Target, a DUF1018 domain-containing protein from Alphaproteobacteria: MGLDDDDYRCMLRDRYGVQSAKDLNPEDVRDLLAHCAKVGALSSGKGWQGRPQPSEDRKPMINKIIKLSDLLGRLGEGKTFLRYADGIAKAMFFRGEENVEIFVEHLTSSQLHKVVTALIVQCKREKVQGFIE

Starting nanobody, numbered sequentially: QVQLAESGGGLVQAGGSLRLSCAASGRTSNLGDMGWFRQAPGKERDFVAGISRSGRSTYYADSVKGRFTITRDNYKNTLYLQMDSLKPEDTAVYYCKGLYYSEKYGALIYVWGQGTLVTVSS

Here is the predicted structure of the unmutated complex.
Amino acid sequence: MGLDDDDYRCMLRDRYGVQSAKDLNPEDVRDLLAHCAKVGALSSGKGWQGRPQPSEDRKPMINKIIKLSDLLGRLGEGKTFLRYADGIAKAMFFRGEENVEIFVEHLTSSQLHKVVTALIVQCKREKVQGFIE
Amino acid sequence: QVQLAESGGGLVQAGGSLRLSCAASGRTSNLGDMGWFRQAPGKERDFVAGISRSGRSTYYADSVKGRFTITRDNYKNTLYLQMDSLKPEDTAVYYCKGLYYSEKYGALIYVWGQGTLVTVSS
Repeated sequence: MGLDDDDYRCMLRDRYGVQSAKDLNPEDVRDLLAHCAKVGALSSGKGWQGRPQPSEDRKPMINKIIKLSDLLGRLGEGKTFLRYADGIAKAMFFRGEENVEIFVEHLTSSQLHKVVTALIVQCKREKVQGFIE
Repeated sequence: QVQLAESGGGLVQAGGSLRLSCAASGRTSNLGDMGWFRQAPGKERDFVAGISRSGRSTYYADSVKGRFTITRDNYKNTLYLQMDSLKPEDTAVYYCKGLYYSEKYGALIYVWGQGTLVTVSS
């Protein structure tokens, strides 16, 4: 989504009358998926071959994940650009999920903070300098 | 969760046609946009076609435009790929992919099927 956390909460209140997505009924969950798909996955055919676009509110966290991954020497190319961070997220949040592919660009802000923390821990283990906690 | 299962693959002569199906089961109400990908031996999975949740928007790789048609039936929770004018270059394992909102994790994920083999002989 192209919303920061306050805009996201405002959208939930305005569109669905709730404070959190976990309070959505099934019909509203389907509408939220369509809305998010319009913002992210449907923006072009190229979105199906590459990485999704993060919402504007999550771009700073994604940029930090990029910088930390670069410092660790773990940046890939194209759709594998953040594969190392995706792997961390999958191990943290989606363990045991067969046939599931995740991209950190789709994570919530809370989940992204945890991925950033894990990358910082790895930077400390490898004695990498130049990161900001 | 949701599970995706492809069917309809097989051996066909060049110029022939096949129709692939992808049946979704489980919490299908949380399934959004869907698409088809294919993987030839020794290659990465490549995009073939995509369709929005509503079915109103479709997208095609340049290599299949005009020959393949993606559709979905939201009553049957089934995604289809009609493949016409098949070429040997279309030989691949075809995979179904769906955008899925996981209530358990509060996040969007992609779910893949297991694949169905399509072989186009010359």

All structures and outcomes here are a model's predictions, unverified by experiment.

## Trial 1

The binder substitutions were M to F at position 34, K to Y at 97 and Y to V at 101. M34 had grazed target W48, K97 had packed on W48 and formed a salt bridge with target E101, and binder Y101 had no stable contact.

The variant ranked far below the starting design and could not be placed reliably. Losing the salt bridge was one plausible cause.

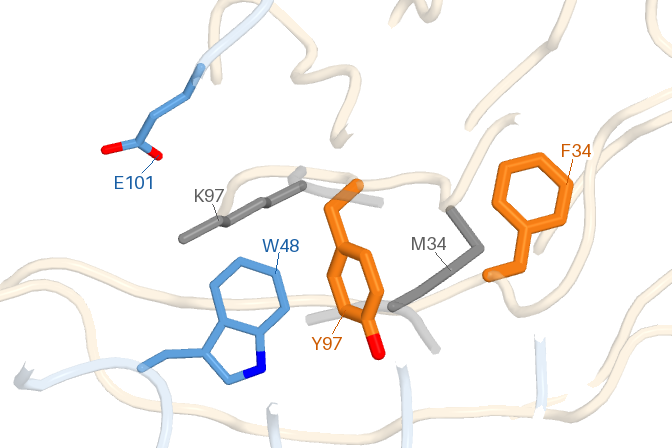
Substitutions at 97 and 34 near target W48 and E101, with old side chains gray, new ones orange and target residues blue. Only one of the repeated predictions is pictured each time, with dashes for its possible hydrogen bonds; only those that persist from model to model count as bonds in the text.

## Trial 2

D to V at position 33 accompanied Y to R at 110. D33 had rested on target W48; Y110 had packed on target E101, F103 and H106 and hydrogen-bonded to E101 backbone to backbone.

The result was a large predicted loss, with no dependable pose. Arginine may have been a poor substitute for a ring on this partly aromatic surface.

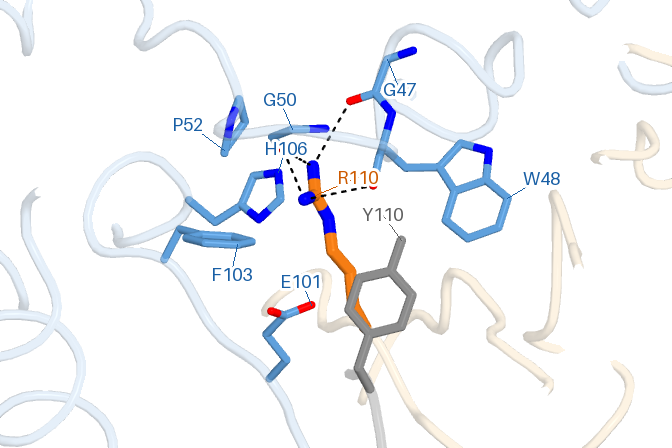
Y to R at 110 beside target E101, F103 and H106.

## Trial 3

This trial combined N to R at position 30, K to R at 104 and Y to N at 105. N30 had no regular partner, and K104 had brushed target E97. Y105 had packed on target F93, F94 and E97, hydrogen-bonding to E97 and, through its backbone, Q111.

The ranking hardly moved, and the incumbent stayed. In a shifted pose, neither arginine engaged, N105 kept F94 and Q111, and binder S54 bonded to target D7. The tyrosine seemed dispensable.

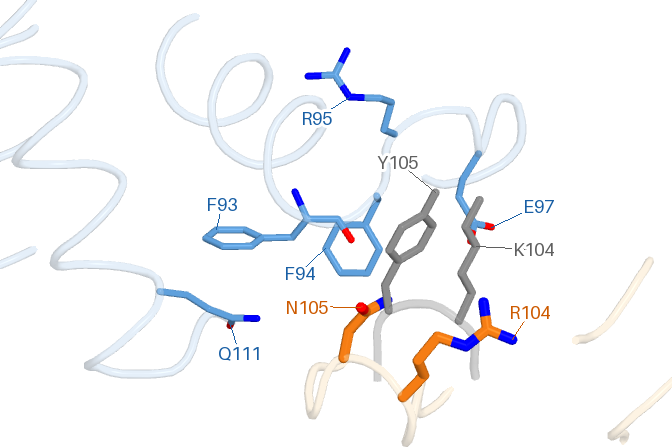
Substitutions at 105 and 104 near target F93, F94 and E97.

## Trial 4

The substitutions were R to P at position 53, K to Y at 104 and Y to P at 110. R53 and K104 had skimmed target D31 and E97, respectively; Y110 had supplied its ring packing and backbone bond to target E101.

By the model, this variant was far less likely to bind, and its placement was uncertain. Proline lacks an amide hydrogen and may have disrupted the backbone pairing.

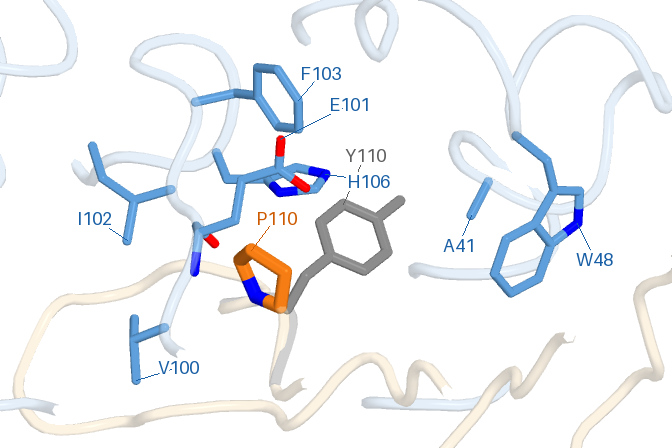
Y to P at 110, overlaid on the earlier pose near target E101, F103 and H106.

## Trial 5

I to Y at position 51 came with S to W at 102 and A to P at 107. I51 had grazed target W48, S102 had no stable contact, and A107 had lightly touched target F94, H106 and Q111.

This predicted gain made the variant the incumbent. W102 packed on target F94 and E97, and P107 on target F94, L107 and Q111; Y51 had no steady partner. The pose shifted, with binder Y105 leaving F93, F94 and E97, and binder Y59 bonding to target S43. The two CDR3 rings probably covered the hydrophobic patch around F94 better than the small residues had, though neither was tested alone.

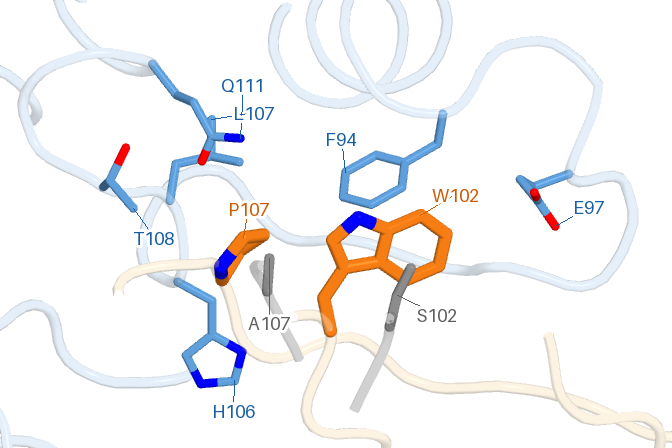
Substitutions at 107 and 102 beside target F94, E97, L107 and Q111.

## Trial 6

The trial made Y to H at position 59, Y to P at 105 and L to V at 108. Y59 had lain along target S43 to G45, bonding to the S43 backbone. Y105 had engaged target D28 and D31, and L108 had packed on target K38 and H106.

The variant was inferior by the score. H59 lost S43, P105 only brushed target E27, and V108 packed on target H35 instead, with a backbone bond to H106. Any of these could have contributed.

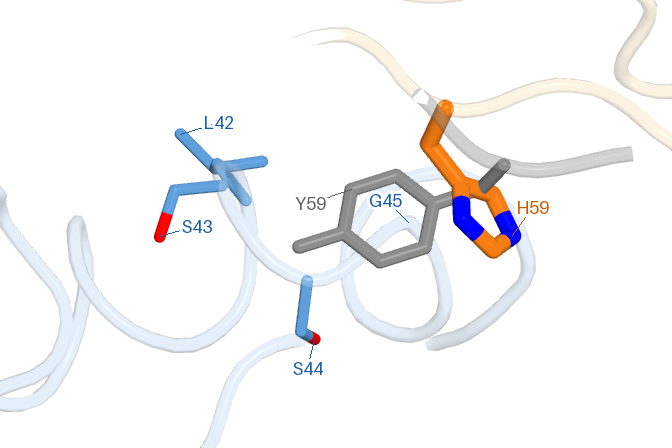
Y to H at 59 beside target S43, S44 and G45.

## Trial 7

N to R at position 30 joined R to G at 56 and Y to D at 105. N30 had grazed target D14, R56 had no steady partner, and Y105 had packed on target D28 and D31, bonding to D28.

The combination was predicted to boost binding and became the incumbent. R30 and G56 made no stable contacts, and D105 only skimmed target K38 and T108. Binder W102 added target V100, while several contacts elsewhere lapsed. The contacts did not clearly explain the gain.

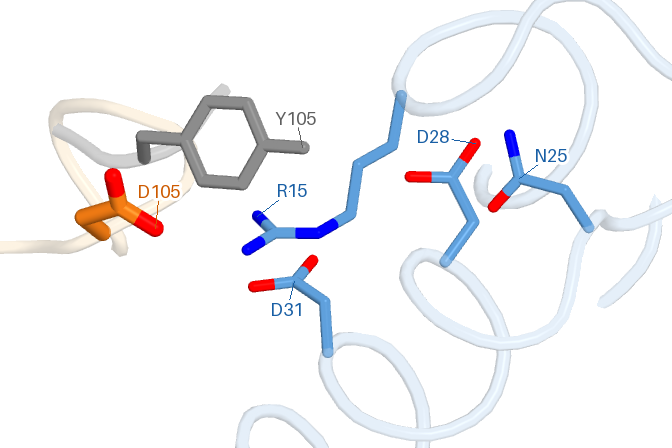
Y to D at 105 near target D28 and D31.

## Trial 8

The substitutions were Y to I at position 51, Y to Q at 101 and K to R at 104. Y51 and K104 had brushed target W48 and R15, respectively; Y101 had packed on and hydrogen-bonded to target K38.

The variant ranked level with the incumbent, which was retained. R104 formed salt bridges with target D28 and D31 but approached the like-charged R15, Q101 only grazed H35 and K38, and I51 had no steady partner. Gains and losses may have cancelled.

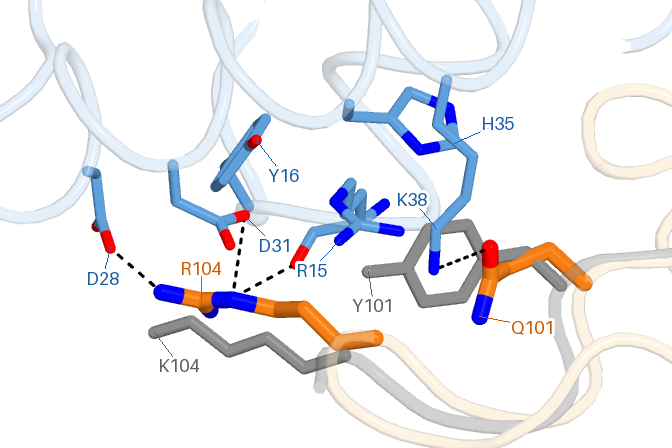
Substitutions at 104 and 101 near target R15, D28, D31 and K38.

## Trial 9

R to A at position 27 was paired with L to V at 108. R27 had no stable contact; L108 had packed on target K38 and H106 and paired with the H106 backbone.

The pair was predicted to diminish binding. V108 kept K38 and a hydrogen bond to H106 but no longer packed on the histidine, and binder W102 lost target V100. Valine was probably too short.

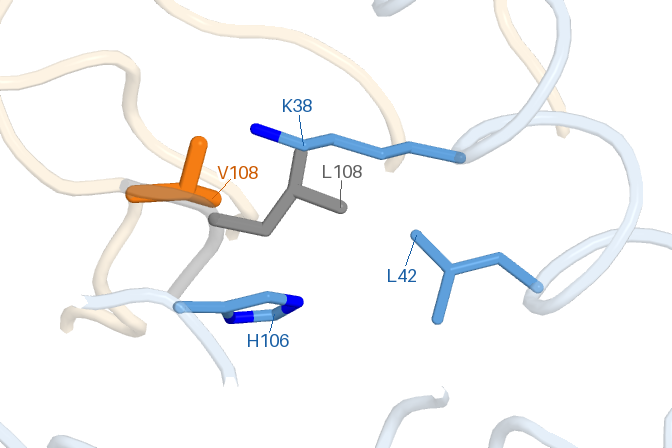
L to V at 108 near target K38, L42 and H106.

## Trial 10

S to M at position 54 accompanied L to S at 108. S54 had no regular partner, whereas L108 had spanned target K38 and H106.

A large predicted loss followed. M54 reached target M1 and S108 held H106, but the packing on K38 vanished, as did binder W102's on target F94, E97 and V100. Leucine's bulk may have helped seat the whole loop.

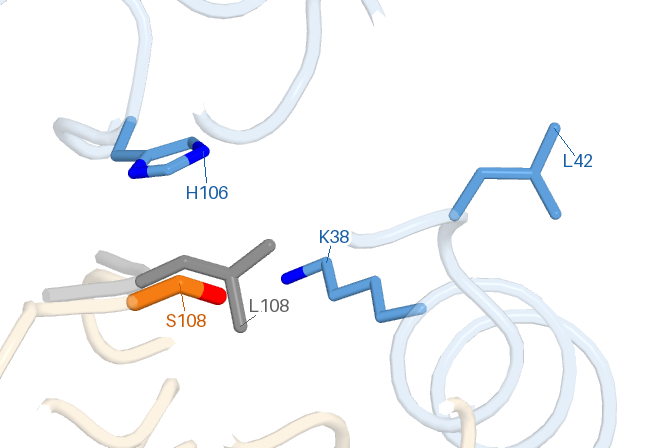
L to S at 108 near target K38, L42 and H106.

## Trial 11

This trial made D to W at position 33, Y to T at 59 and W to F at 102. D33 and Y59 had both bonded to the target's S43 backbone, with D33 also packing on S43 and W48. W102 had covered target F94, E97 and V100.

The variant ranked far lower, without a credible pose. Crowding at 33 or reduced coverage at 102 could have been responsible.

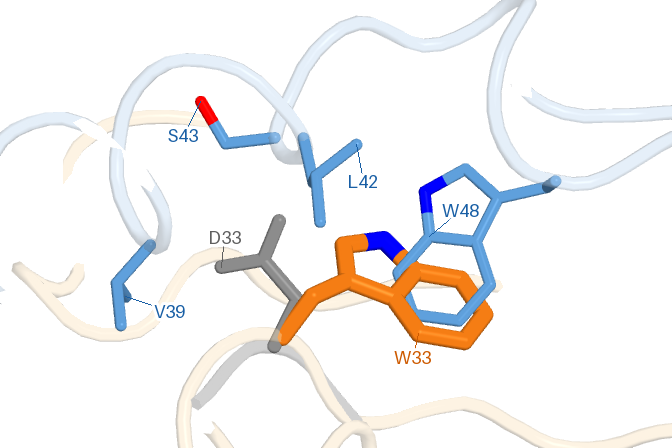
D to W at 33, overlaid on the earlier pose near target S43 and W48.

## Trial 12

G to P at position 50 came with Y to G at 110. G50 had grazed target W48; Y110 had packed on target F103 and H106 and paired with the E101 backbone.

By the model, binding became less likely. In a shifted pose, P50 packed on W48, G110 kept only the backbone bond, and binder P107 traded target F94, L107 and Q111 for H106. Backbone pairing apparently could not replace the ring's packing.

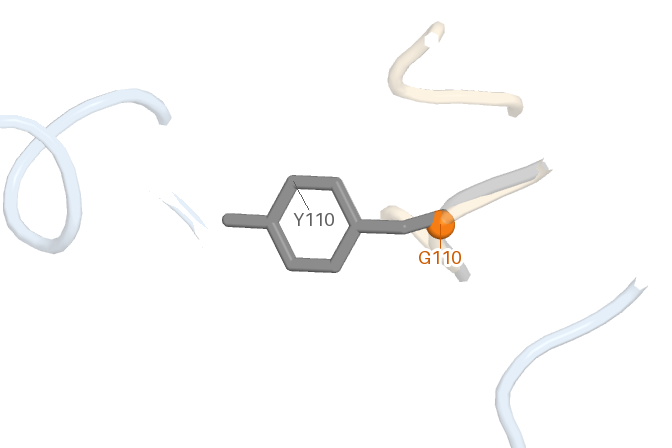
Y to G at 110, with the old binder overlaid on the new pose.

## Trial 13

The substitutions were S to I at position 29, D to H at 33 and S to H at 52. S29 had skimmed target M11, D14 and H35, and S52 target S43. D33 had bonded to S43 and packed on it and W48.

The variant was inferior by the score. I29 had no steady partner, H33 packed on target L42 and W48, and H52 bonded to S43 and W48. However, binder W102 lost target F94, E97 and V100, which probably outweighed the additions.

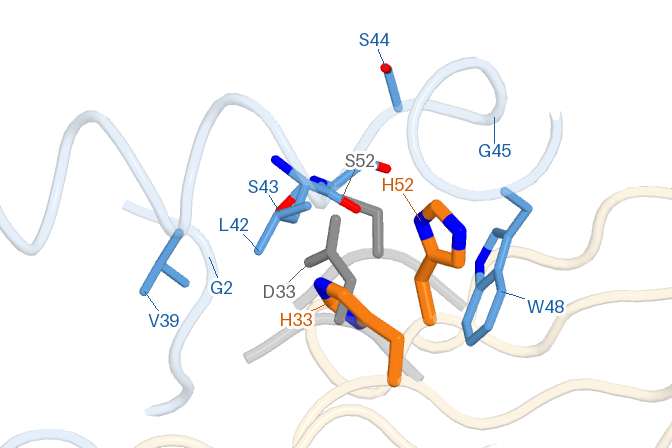
Histidines at 33 and 52 near target L42, S43 and W48.

## Trial 14

G to V at position 35 was paired with Y to L at 59. G35 had lightly touched target W48, and Y59 had bonded to the target's S43 backbone.

The model gave a far lower ranking and no reliable placement. Valine may have taken space that W48 needed, though its effect was not isolated.

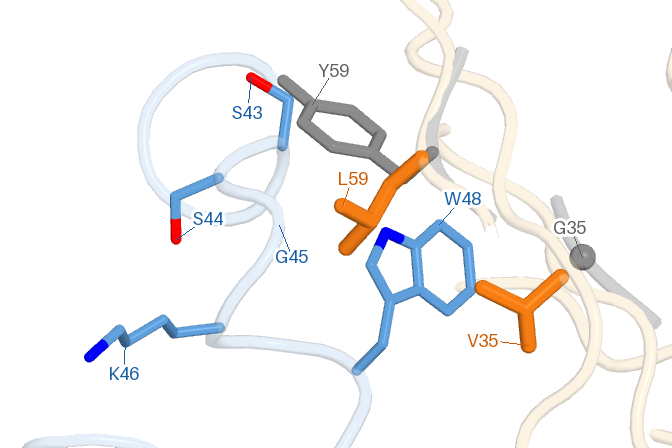
Substitutions at 59 and 35, overlaid on the earlier pose near target S43 and W48.

## Trial 15

Y to W at position 51 joined S to H at 52 and G to E at 106. The old residues had only brushed target W48, S43 and T108, respectively.

Binding was predicted to diminish sharply. H52 packed on S43, but W51 and E106 found no stable partners. Binder W102 lost target V100, and binder L108 its backbone pairing with target H106. Replacing the flexible glycine may have distorted CDR3.

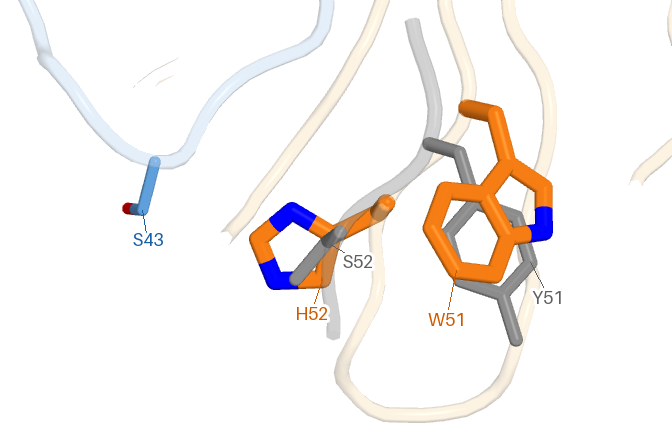
Substitutions at 52 and 51 near target S43.

## Trial 16

R to N at position 27 accompanied Y to M at 110. R27 had no steady partner; Y110 had rested on target F103 and H106 and paired with the E101 backbone.

This brought a large predicted loss. M110 kept the pairing and packed on target E101, I102 and F103, but left H106. The pose shifted, and binder L108 lost its backbone pairing with H106. Hydrophobicity without a ring seemed insufficient.

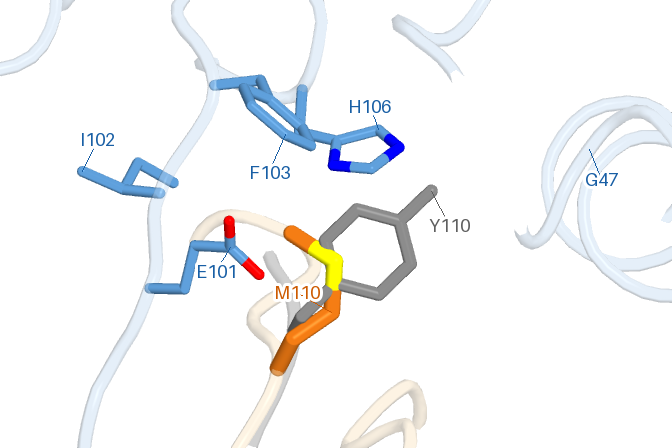
Y to M at 110 beside target E101, I102, F103 and H106.

## Trial 17

Y to K at position 59 came with K to E at 104. Y59 had bonded to the target's S43 backbone, and K104 had grazed target R15.

The variant ranked higher and became the incumbent. In a shifted pose, E104 formed a salt bridge with target K38, binder Y101 gained target L42, and K59 merely brushed target Q49. The charge reversal plausibly helped, and the tyrosine's bond appeared expendable.

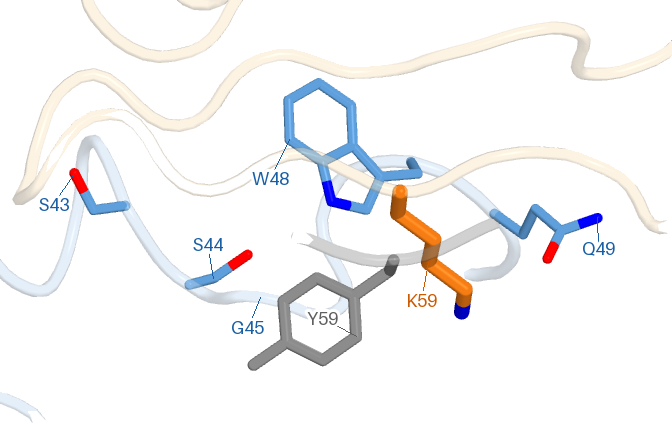
Y to K at 59 near target S43 and Q49.

## The final design

The best design carried the substitutions from trials 5, 7 and 17, ranked far above the start and had a confidently predicted interface.

Final sequence: QVQLAESGGGLVQAGGSLRLSCAASGRTSRLGDMGWFRQAPGKERDFVAGYSRSGGSTKYADSVKGRFTITRDNYKNTLYLQMDSLKPEDTAVYYCKGLYYWEEDGPLIYVWGQGTLVTVSS

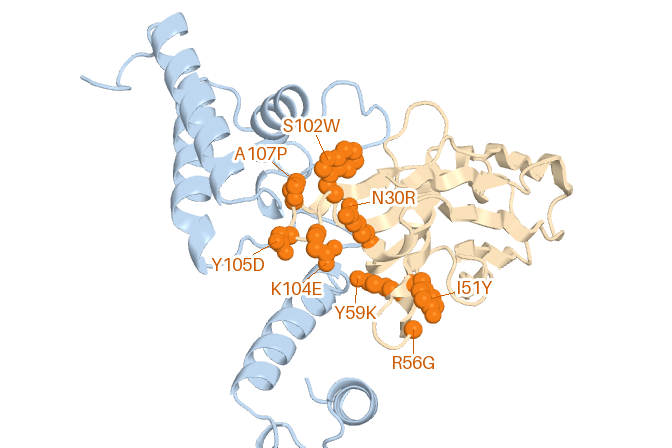
The final complex, with the target pale blue, the binder pale orange and side chains differing from the start as orange spheres.

## What the predictions favored

The predictions favored hydrophobic CDR3 side chains around target F94, with binder W102, P107 and I109 covering that patch. Leucine suited 108, packing on target A41, L42 and H106, and tyrosine suited 110, against target F103 and H106. Backbone bonds joined binder 108, 110 and 112 to target H106, E101 and N99.

Binder D33, F37 and F47 surrounded target W48. Complementary charges completed the interface: binder K97 with target E101, binder E104 with target K38, and binder D46 with target K79.

The model disfavored variants that shortened L108, replaced Y110, D33 or K97, enlarged G35, G50, S52 or G106, or pulled W102 off its patch. Because substitutions always came in groups, these preferences remained inferences, best supported by the repeated losses at 108 and 110.